The starting design is a nanobody (VHH) with no convincing resting place on its target, an MmcQ/YjbR family DNA-binding protein from Acidobacteriota. All structures and binding effects here are computed, not measured.

Target: MTFRGRSNQGEEHVQRVRRICMGMPECEEKLSHGEPTWFLRKRVFVMFANNHHNDGHVAVWLPAPLGVQGSLIEASPETFFRPPYVGTKGWVGIELDRVGDEELKSYIFEAWKLIKPKRLEFRSCPRPARASG

Starting nanobody: QVQLQESGGGLVQAGGSLRLSCAASAADFEDLDMGWYRQAPGKERAAAAAASSDGSTYAADSVKGRFTISRDNAKNTVYLQMNSLKPEDTAVYYCAAFDLGRPDDDYWGQGTQVTVSS

In silico complex, binder last:
Amino acid sequence: MTFRGRSNQGEEHVQRVRRICMGMPECEEKLSHGEPTWFLRKRVFVMFANNHHNDGHVAVWLPAPLGVQGSLIEASPETFFRPPYVGTKGWVGIELDRVGDEELKSYIFEAWKLIKPKRLEFRSCPRPARASG
Amino acid sequence: QVQLQESGGGLVQAGGSLRLSCAASAADFEDLDMGWYRQAPGKERAAAAAASSDGSTYAADSVKGRFTISRDNAKNTVYLQMNSLKPEDTAVYYCAAFDLGRPDDDYWGQGTQVTVSS
Repeated sequence: MTFRGRSNQGEEHVQRVRRICMGMPECEEKLSHGEPTWFLRKRVFVMFANNHHNDGHVAVWLPAPLGVQGSLIEASPETFFRPPYVGTKGWVGIELDRVGDEELKSYIFEAWKLIKPKRLEFRSCPRPARASG
Repeated sequence: QVQLQESGGGLVQAGGSLRLSCAASAADFEDLDMGWYRQAPGKERAAAAAASSDGSTYAADSVKGRFTISRDNAKNTVYLQMNSLKPEDTAVYYCAAFDLGRPDDDYWGQGTQVTVSS
């Protein structure tokens, strides 16, 4: 079923990514360039890329430390790729059909850690005012 | 919002040294990747050296061993120490900052001229 994965599979992956991202402290979801995007305050740690260039693939793009994009692509080119636009800045793309939830959560958490401001006091996301306060 | 101001350019004889400075006004300077780019007459702007927010550095092959980038996060400043200068190093040198978490935003200084006479 190589033609599967359009709108229905894309929405399943969006919900999967959303669930993981919204578990990160102070995470906010907004549209950016027409795709769901997850922020820690005003800094992006995950972008959704659904069927970009009409290719039938559903992926996330996320920031990675210097050199990691190349290492991941070399190790598993069927799973990791250089995304357009942000790939020249070291971001990596992950094919969502090729990664399990635990591994995906690990990559998303590392991306969240990578872009967090150093002076940040962490709070659950989305976190209302304290219930006990 | 990041603003960058270069200083330290000028005229220097071949074989000489020069130190460029770039002062940044940024709330989260330590989270920025910083770099020095240069543009020689008639050429495209090209990376000379970069210092990632994680402390790793890069230098282009044409300047490796002669140019050293460093950063002082306490002073929100990045430096380019240029040694053994050659006439080919003559260019406008630009400080640049990239925030990995804001990939649509690139920040550039106005540039400082470095001229190496033979």

Numbering runs sequentially along each chain rather than following an antibody scheme. Every edit is in the nanobody, and each candidate is built on and compared with the incumbent, the best design so far.

The first candidate combines p.Ser53Arg in CDR2 with p.Phe98Leu and p.Asp106His in CDR3, where the old residues have no dependable contacts. The modelled interaction gets much stronger, and this becomes the incumbent. Arg53 hydrogen-bonds to the backbone of target Leu114 and Lys116, and meets target Lys118 through packing and its own backbone. Leu98 and His106 pack on target Lys89, with His106 adding a hydrogen bond. Arginine plausibly suits the exposed carbonyls at a helix end, though the three edits share the credit.

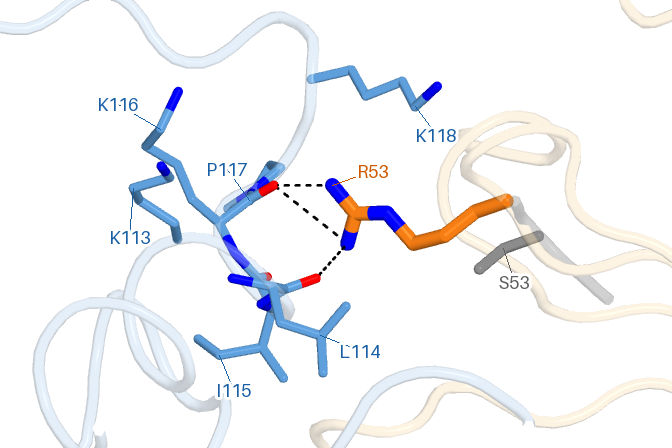
The p.Ser53Arg edit beside target Leu114, Lys116 and Lys118, with the old side chain gray, the new one orange and target residues blue. In every panel, a dashed line is a polar contact in that particular model; the discussion ignores those that don't recur across predictions.

In CDR1, p.Asp28Val and p.Asp31Leu replace an aspartate grazing target Arg43 and another that packs on target Pro117 and hydrogen-bonds to the Lys118 backbone. The pair is computed to be strongly unfavorable. No reliable pose remains, perhaps because two acids are lost beside a basic surface.

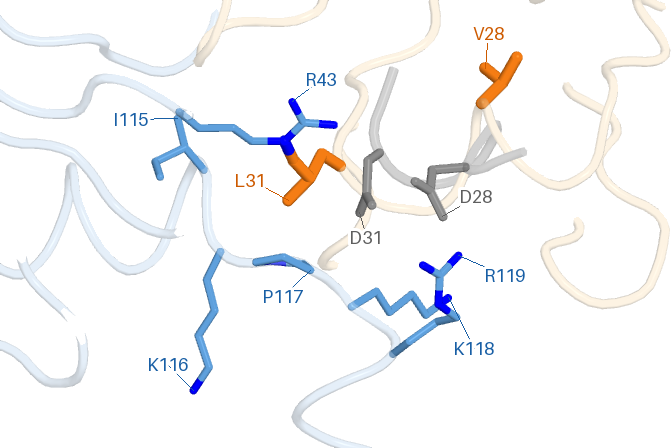
The p.Asp31Leu and p.Asp28Val edits near target Arg43, Pro117 and Lys118.

Next, p.Arg53Gln alters the residue bonded to the target's 114–118 backbone, while p.Thr57Ala and p.Tyr58Asp change residues that brush and pack on target Leu66, respectively. The modelled interaction gets far weaker and the pose uncertain. Glutamine's shorter reach and lack of charge may contribute, as may losing the tyrosine ring.

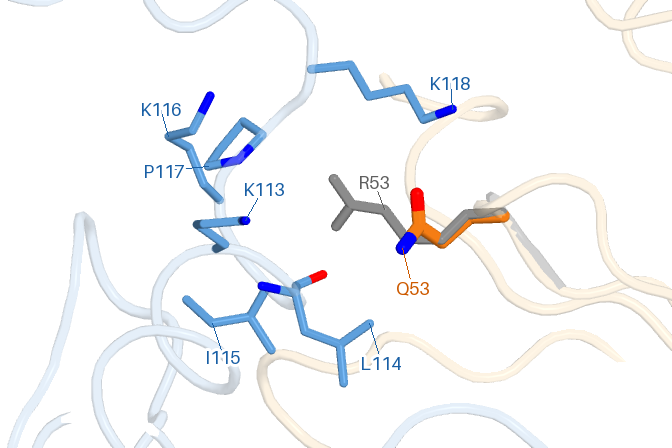
The p.Arg53Gln edit laid onto the earlier pose, by target Leu114 to Lys118.

Another candidate carries p.Asp54Tyr, p.Leu98Ile and p.Gly101Asp. Asp54 skims target Lys118, Leu98 rests on target Lys89, and Gly101 pairs backbone to backbone with target Val44. The result is computed to be very unfavorable, with no settled pose. One suspect is the new side chain at 101, which could obstruct that close approach.

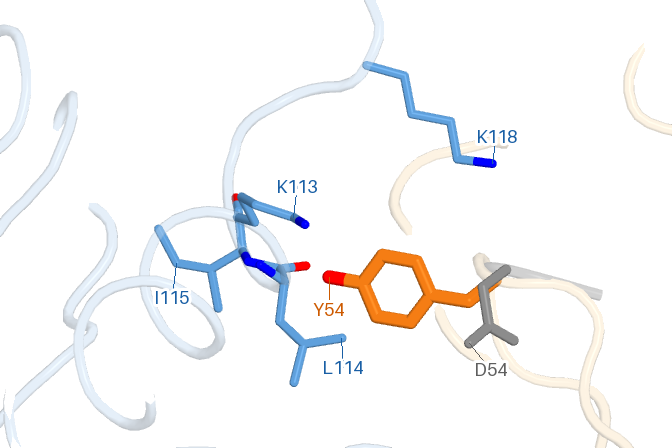
The p.Asp54Tyr edit placed on the earlier pose, near target Lys118.

With p.Ala27Gly and p.Gly101Ser, a faint contact with target Arg119 changes along with the same Val44 partner. The modelled interaction weakens sharply and the placement becomes unreliable. Since Ala27 contributes little contact, I infer that even serine may be too much at 101, although a floppier CDR1 could also matter.

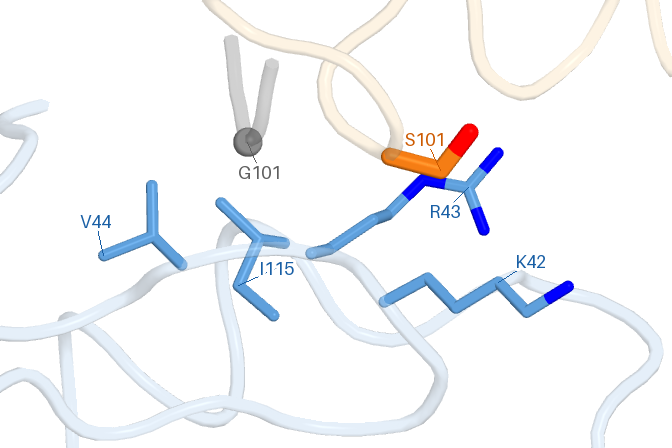
The p.Gly101Ser edit overlaid on the earlier pose, beside target Arg43 and Val44.

In CDR3, p.Leu98Ala trims the residue on target Lys89, and p.Leu100Ile reshapes one that packs on target Pro63 and Leu114 and bonds through its backbone to target Trp91. The modelled interaction is essentially unchanged, so the incumbent stays. Ala98 loses steady contact, while Ile100 keeps the old contacts and adds packing on Trp91. Nanobody Asp31 gains a salt bridge to target Arg43, but nanobody Arg53 now lies near that same positive charge. Gains and losses may cancel.

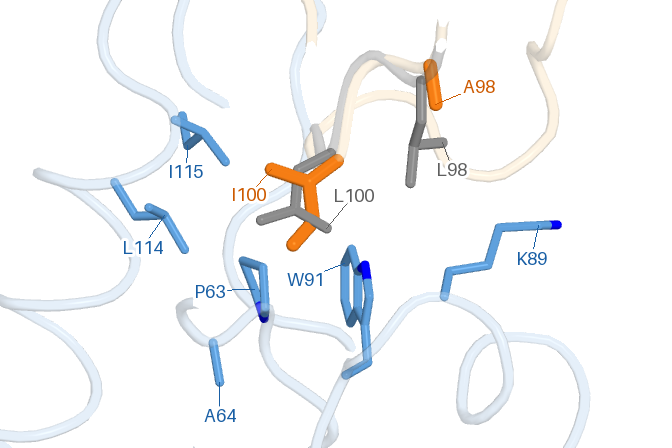
The p.Leu100Ile and p.Leu98Ala edits among target Pro63, Lys89, Trp91 and Leu114.

Then come p.Glu30Leu, p.Asp54Lys and p.Arg102Lys. Glu30 packs on target Lys118 and Arg119 and salt-bridges the latter, Asp54 lightly touches Lys118, and Arg102 sits near the like-charged target Arg43. Together they are computed to be highly unfavorable, leaving no trustworthy pose. Deleting a salt bridge and putting lysine beside lysine probably both hurt.

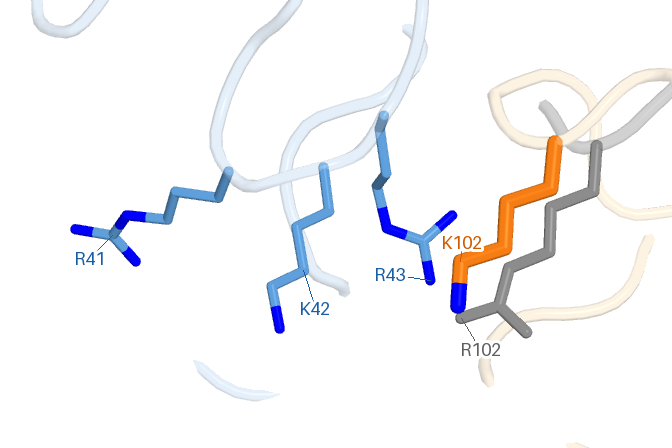
The p.Arg102Lys edit beside target Arg41, Lys42 and Arg43.

The pair p.Ala27Gln and p.Arg53Asp revisits the light touch on target Arg119 and the bonds to the target's 114–118 backbone. The modelled interaction gets much weaker, and the pose is unresolved. Aspartate cannot donate hydrogen bonds to carbonyls, so it likely fits poorly here despite the nearby lysines.

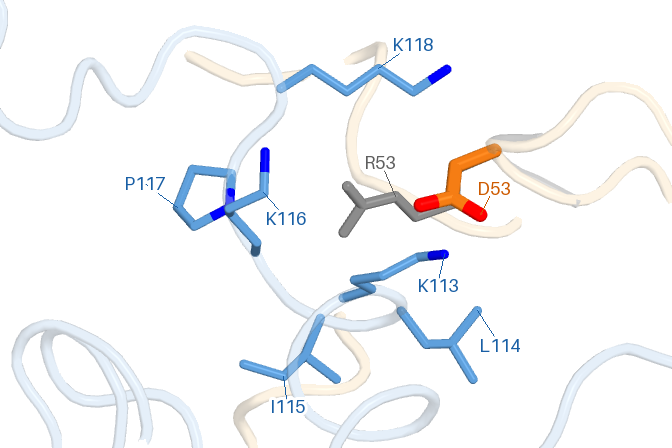
The p.Arg53Asp edit set on the earlier pose, near target Leu114, Lys116 and Lys118.

Larger side chains arrive with p.Asp31Phe, p.Ser56Arg and p.Leu98Phe, at positions contacting target Pro117 and Lys118, Leu66 (marginally) and Lys89, respectively. This is computed to be unfavorable. Phe31 packs on target Arg43 and Ile115 to Pro117, Arg56 on Leu66, and Phe98 on Lys89. However, position 31 loses its hydrogen bond, nanobody Glu30 its salt bridge, and nanobody Arg53 its bonds to target Lys116 and Lys118. The added packing apparently cannot replace these polar links.

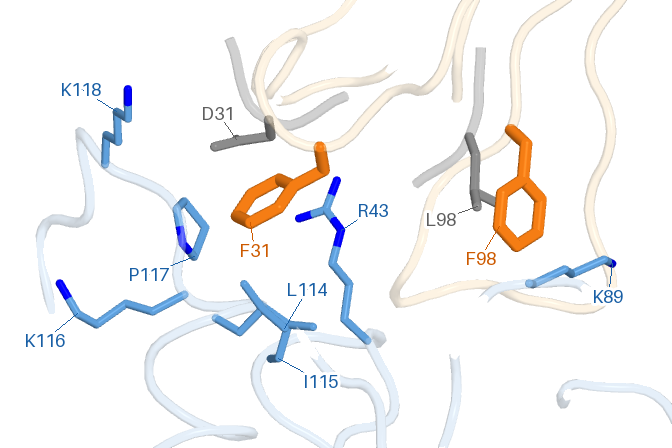
The p.Asp31Phe and p.Leu98Phe edits with target Arg43, Lys89 and Pro117.

Within CDR2, p.Ala50Val and p.Ser56Gln change residues that just reach target Leu66, and p.Arg53Lys swaps the donor facing the target backbone. The modelled interaction gets stronger, giving a new incumbent. Lys53 keeps the links to target Leu114 and Lys118 but loses Lys116. Val50 has no steady contact, and Gln56 grazes target Pro65 and Leu66. A new salt bridge from nanobody Asp54 to target Lys118 may explain the gain.

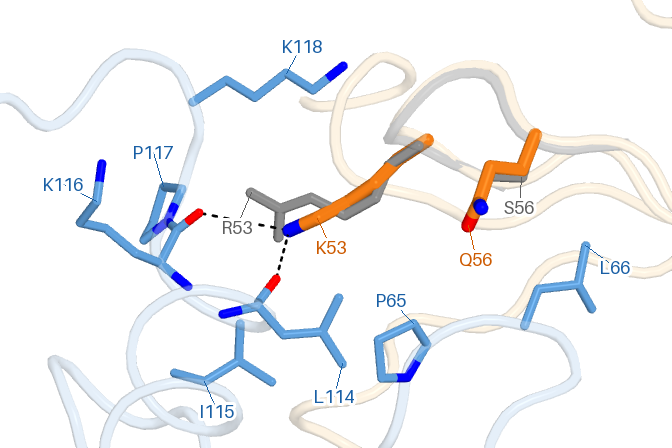
The p.Arg53Lys and p.Ser56Gln edits near target Pro65, Leu66, Leu114 and Lys118.

The following candidate takes p.Asp31Phe, p.Asp99Trp and p.Gly101Asp. Asp31 meets target Pro117 and Lys118, Asp99 packs on and salt-bridges target Arg43, and Gly101 bonds to target Val44. The set is computed to be severely unfavorable, with no dependable pose. Any of these polar contacts could be the costly loss.

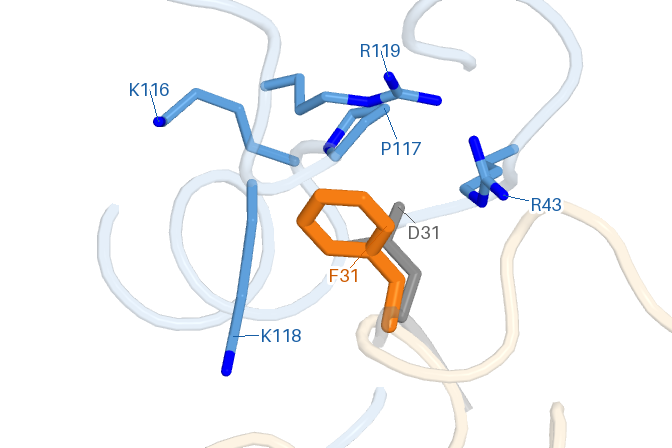
The p.Asp31Phe edit superimposed on the earlier pose, by target Arg43, Pro117 and Lys118.

With p.Lys53Ser, p.Gln56Asp and p.Arg102Trp, the affected contacts are target Leu114 and Lys118, the fringe of Pro65 and Leu66, and Arg43, on which nanobody Arg102 now packs. The modelled interaction becomes far weaker and loses a defined pose. Serine is probably too short to replace lysine's hydrogen bond, and tryptophan may crowd CDR3.

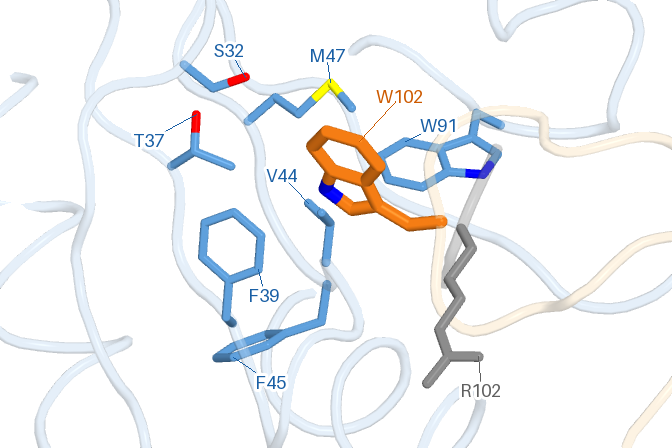
The p.Arg102Trp edit laid onto the earlier pose, near target Phe39, Val44 and Trp91.

Now p.Lys53Arg changes the residue bonded to target Leu114 and Lys118, and p.Tyr58Lys replaces the ring on target Leu66. The pair is computed to be favorable and becomes the incumbent. Arg53 regains the bond to target Lys116 and adds packing on Ile115, while Lys58 still packs on Leu66, presumably through its hydrocarbon stem. Nanobody Leu100 picks up packing on target Pro63, and the Asp54 salt bridge disappears. Arginine's extra donors may help, but neither edit is isolated.

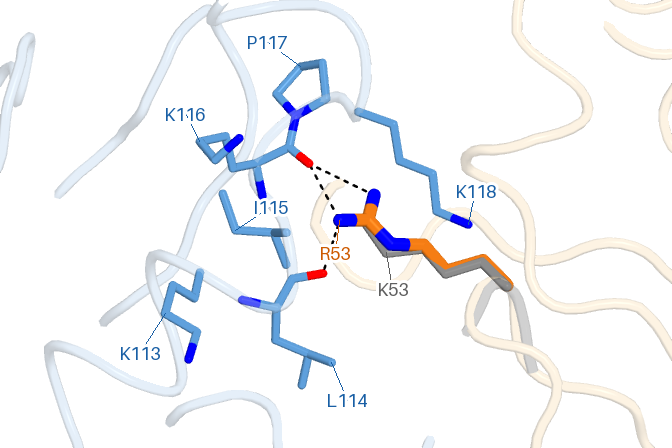
The p.Lys53Arg edit beside target Leu114, Ile115, Lys116 and Lys118.

The edits p.Asp28Glu and p.Asp104Asn alter one residue without steady contact and one that skims target Lys89. The modelled interaction gets dramatically weaker, with no clear pose. Such slight contacts do not explain this.

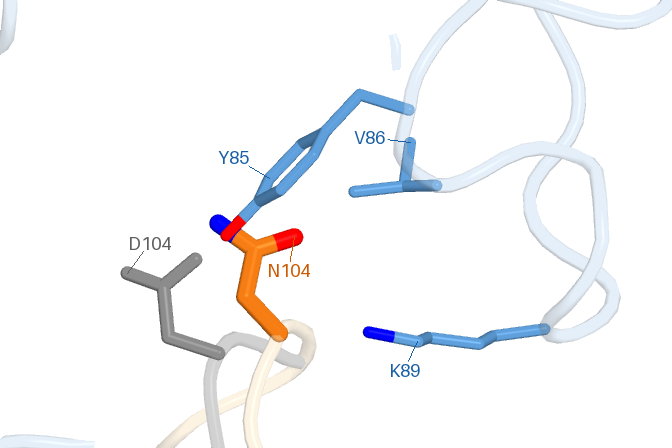
The p.Asp104Asn edit placed on the earlier pose, near target Tyr85, Val86 and Lys89.

In CDR2, p.Val50Ala shortens a residue that now packs on target Leu66, and p.Asp54Glu lengthens one grazing target Lys118. This is computed to be strongly unfavorable, and the pose is uncertain. Lost packing may contribute, but earlier incumbents bind in the model with Ala50, so the cause is unclear.

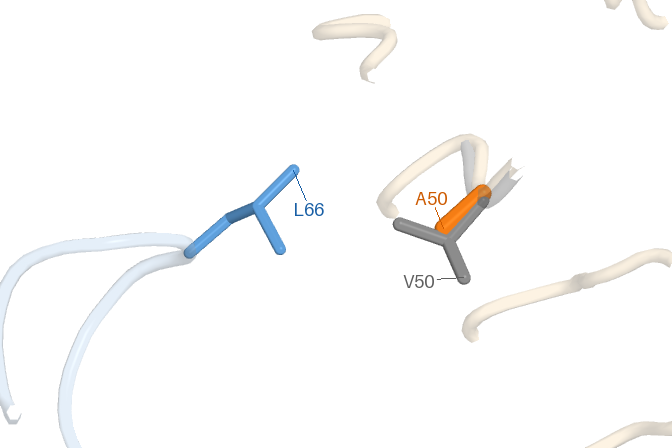
The p.Val50Ala edit overlaid on the earlier pose, next to target Leu66.

A further candidate joins p.Asp28Asn, at a position lacking steady contact, with p.Leu98Val and p.Arg102Gly, whose old residues pack on target Lys89 and Arg43. The modelled interaction weakens greatly and no pose is well supported. Glycine may loosen CDR3 as well as removing packing.

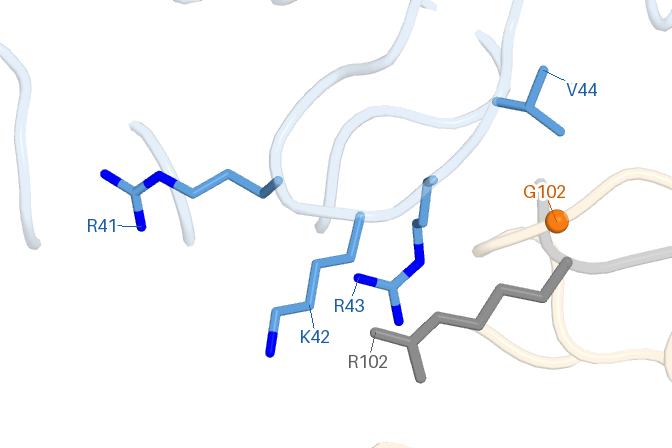
The p.Arg102Gly edit set on the earlier pose, by target Arg41 to Val44.

With p.Thr57Leu, p.Asp99Ile and p.Arg102Asn, a light contact on target Leu66 changes along with both residues packing on target Arg43. The combination is computed to be very unfavorable, again without a reliable pose. Losing the Asp99 salt bridge is a plausible cause.

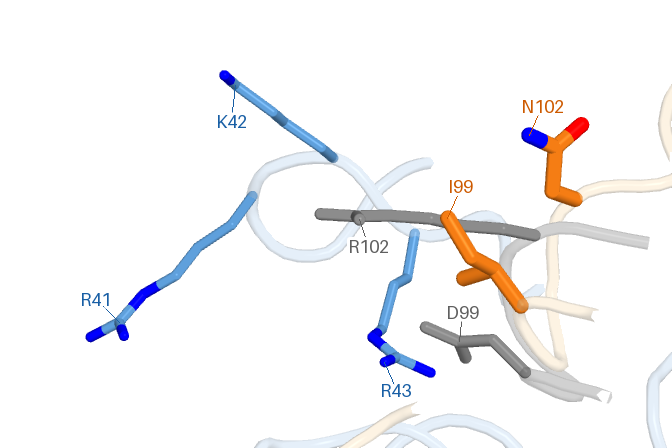
The p.Arg102Asn and p.Asp99Ile edits beside target Arg41, Lys42 and Arg43.

The best design carries p.Ala50Val, p.Ser53Arg, p.Ser56Gln, p.Tyr58Lys, p.Phe98Leu and p.Asp106His. It has a confidently predicted interface and a far stronger modelled interaction than the start.

Final nanobody: QVQLQESGGGLVQAGGSLRLSCAASAADFEDLDMGWYRQAPGKERAAAAVASRDGQTKAADSVKGRFTISRDNAKNTVYLQMNSLKPEDTAVYYCAALDLGRPDDHYWGQGTQVTVSS

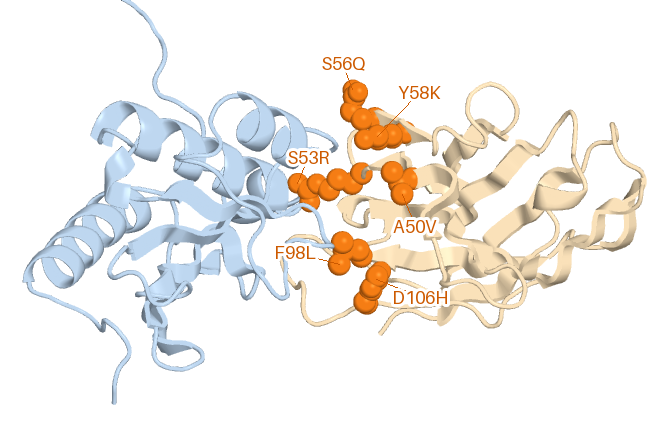
The final complex, with the target pale blue, the nanobody pale orange and side chains that differ from the start as orange spheres.

Against this basic target surface, the predictions favor well-placed nanobody acids: Glu30 for target Arg119, Asp99 for target Arg43, and Asp31 by target Pro117 and the Lys118 backbone. Position 53 needs a long, positive donor, arginine or lysine, for the target backbone around Leu114. Nanobody Val50 and Lys58 supply aliphatic packing on target Leu66.

In CDR3, the predictions favor leucine or isoleucine at 100 against target Pro63 and Leu114, and glycine at 101 for backbone pairing with target Val44. Nanobody Pro103 packs on target Val44, Val86 and Trp91. Leu98 covers target Lys89, though alanine is tolerated alongside Ile100. Arg102 looks worth keeping despite the neighboring like charge, since every candidate replacing it loses its pose.

The predictions argue against trading the contacting acids for hydrophobic residues, putting a short or acidic residue at 53, or adding a side chain at 101. Because every candidate combines edits, these preferences remain inferences.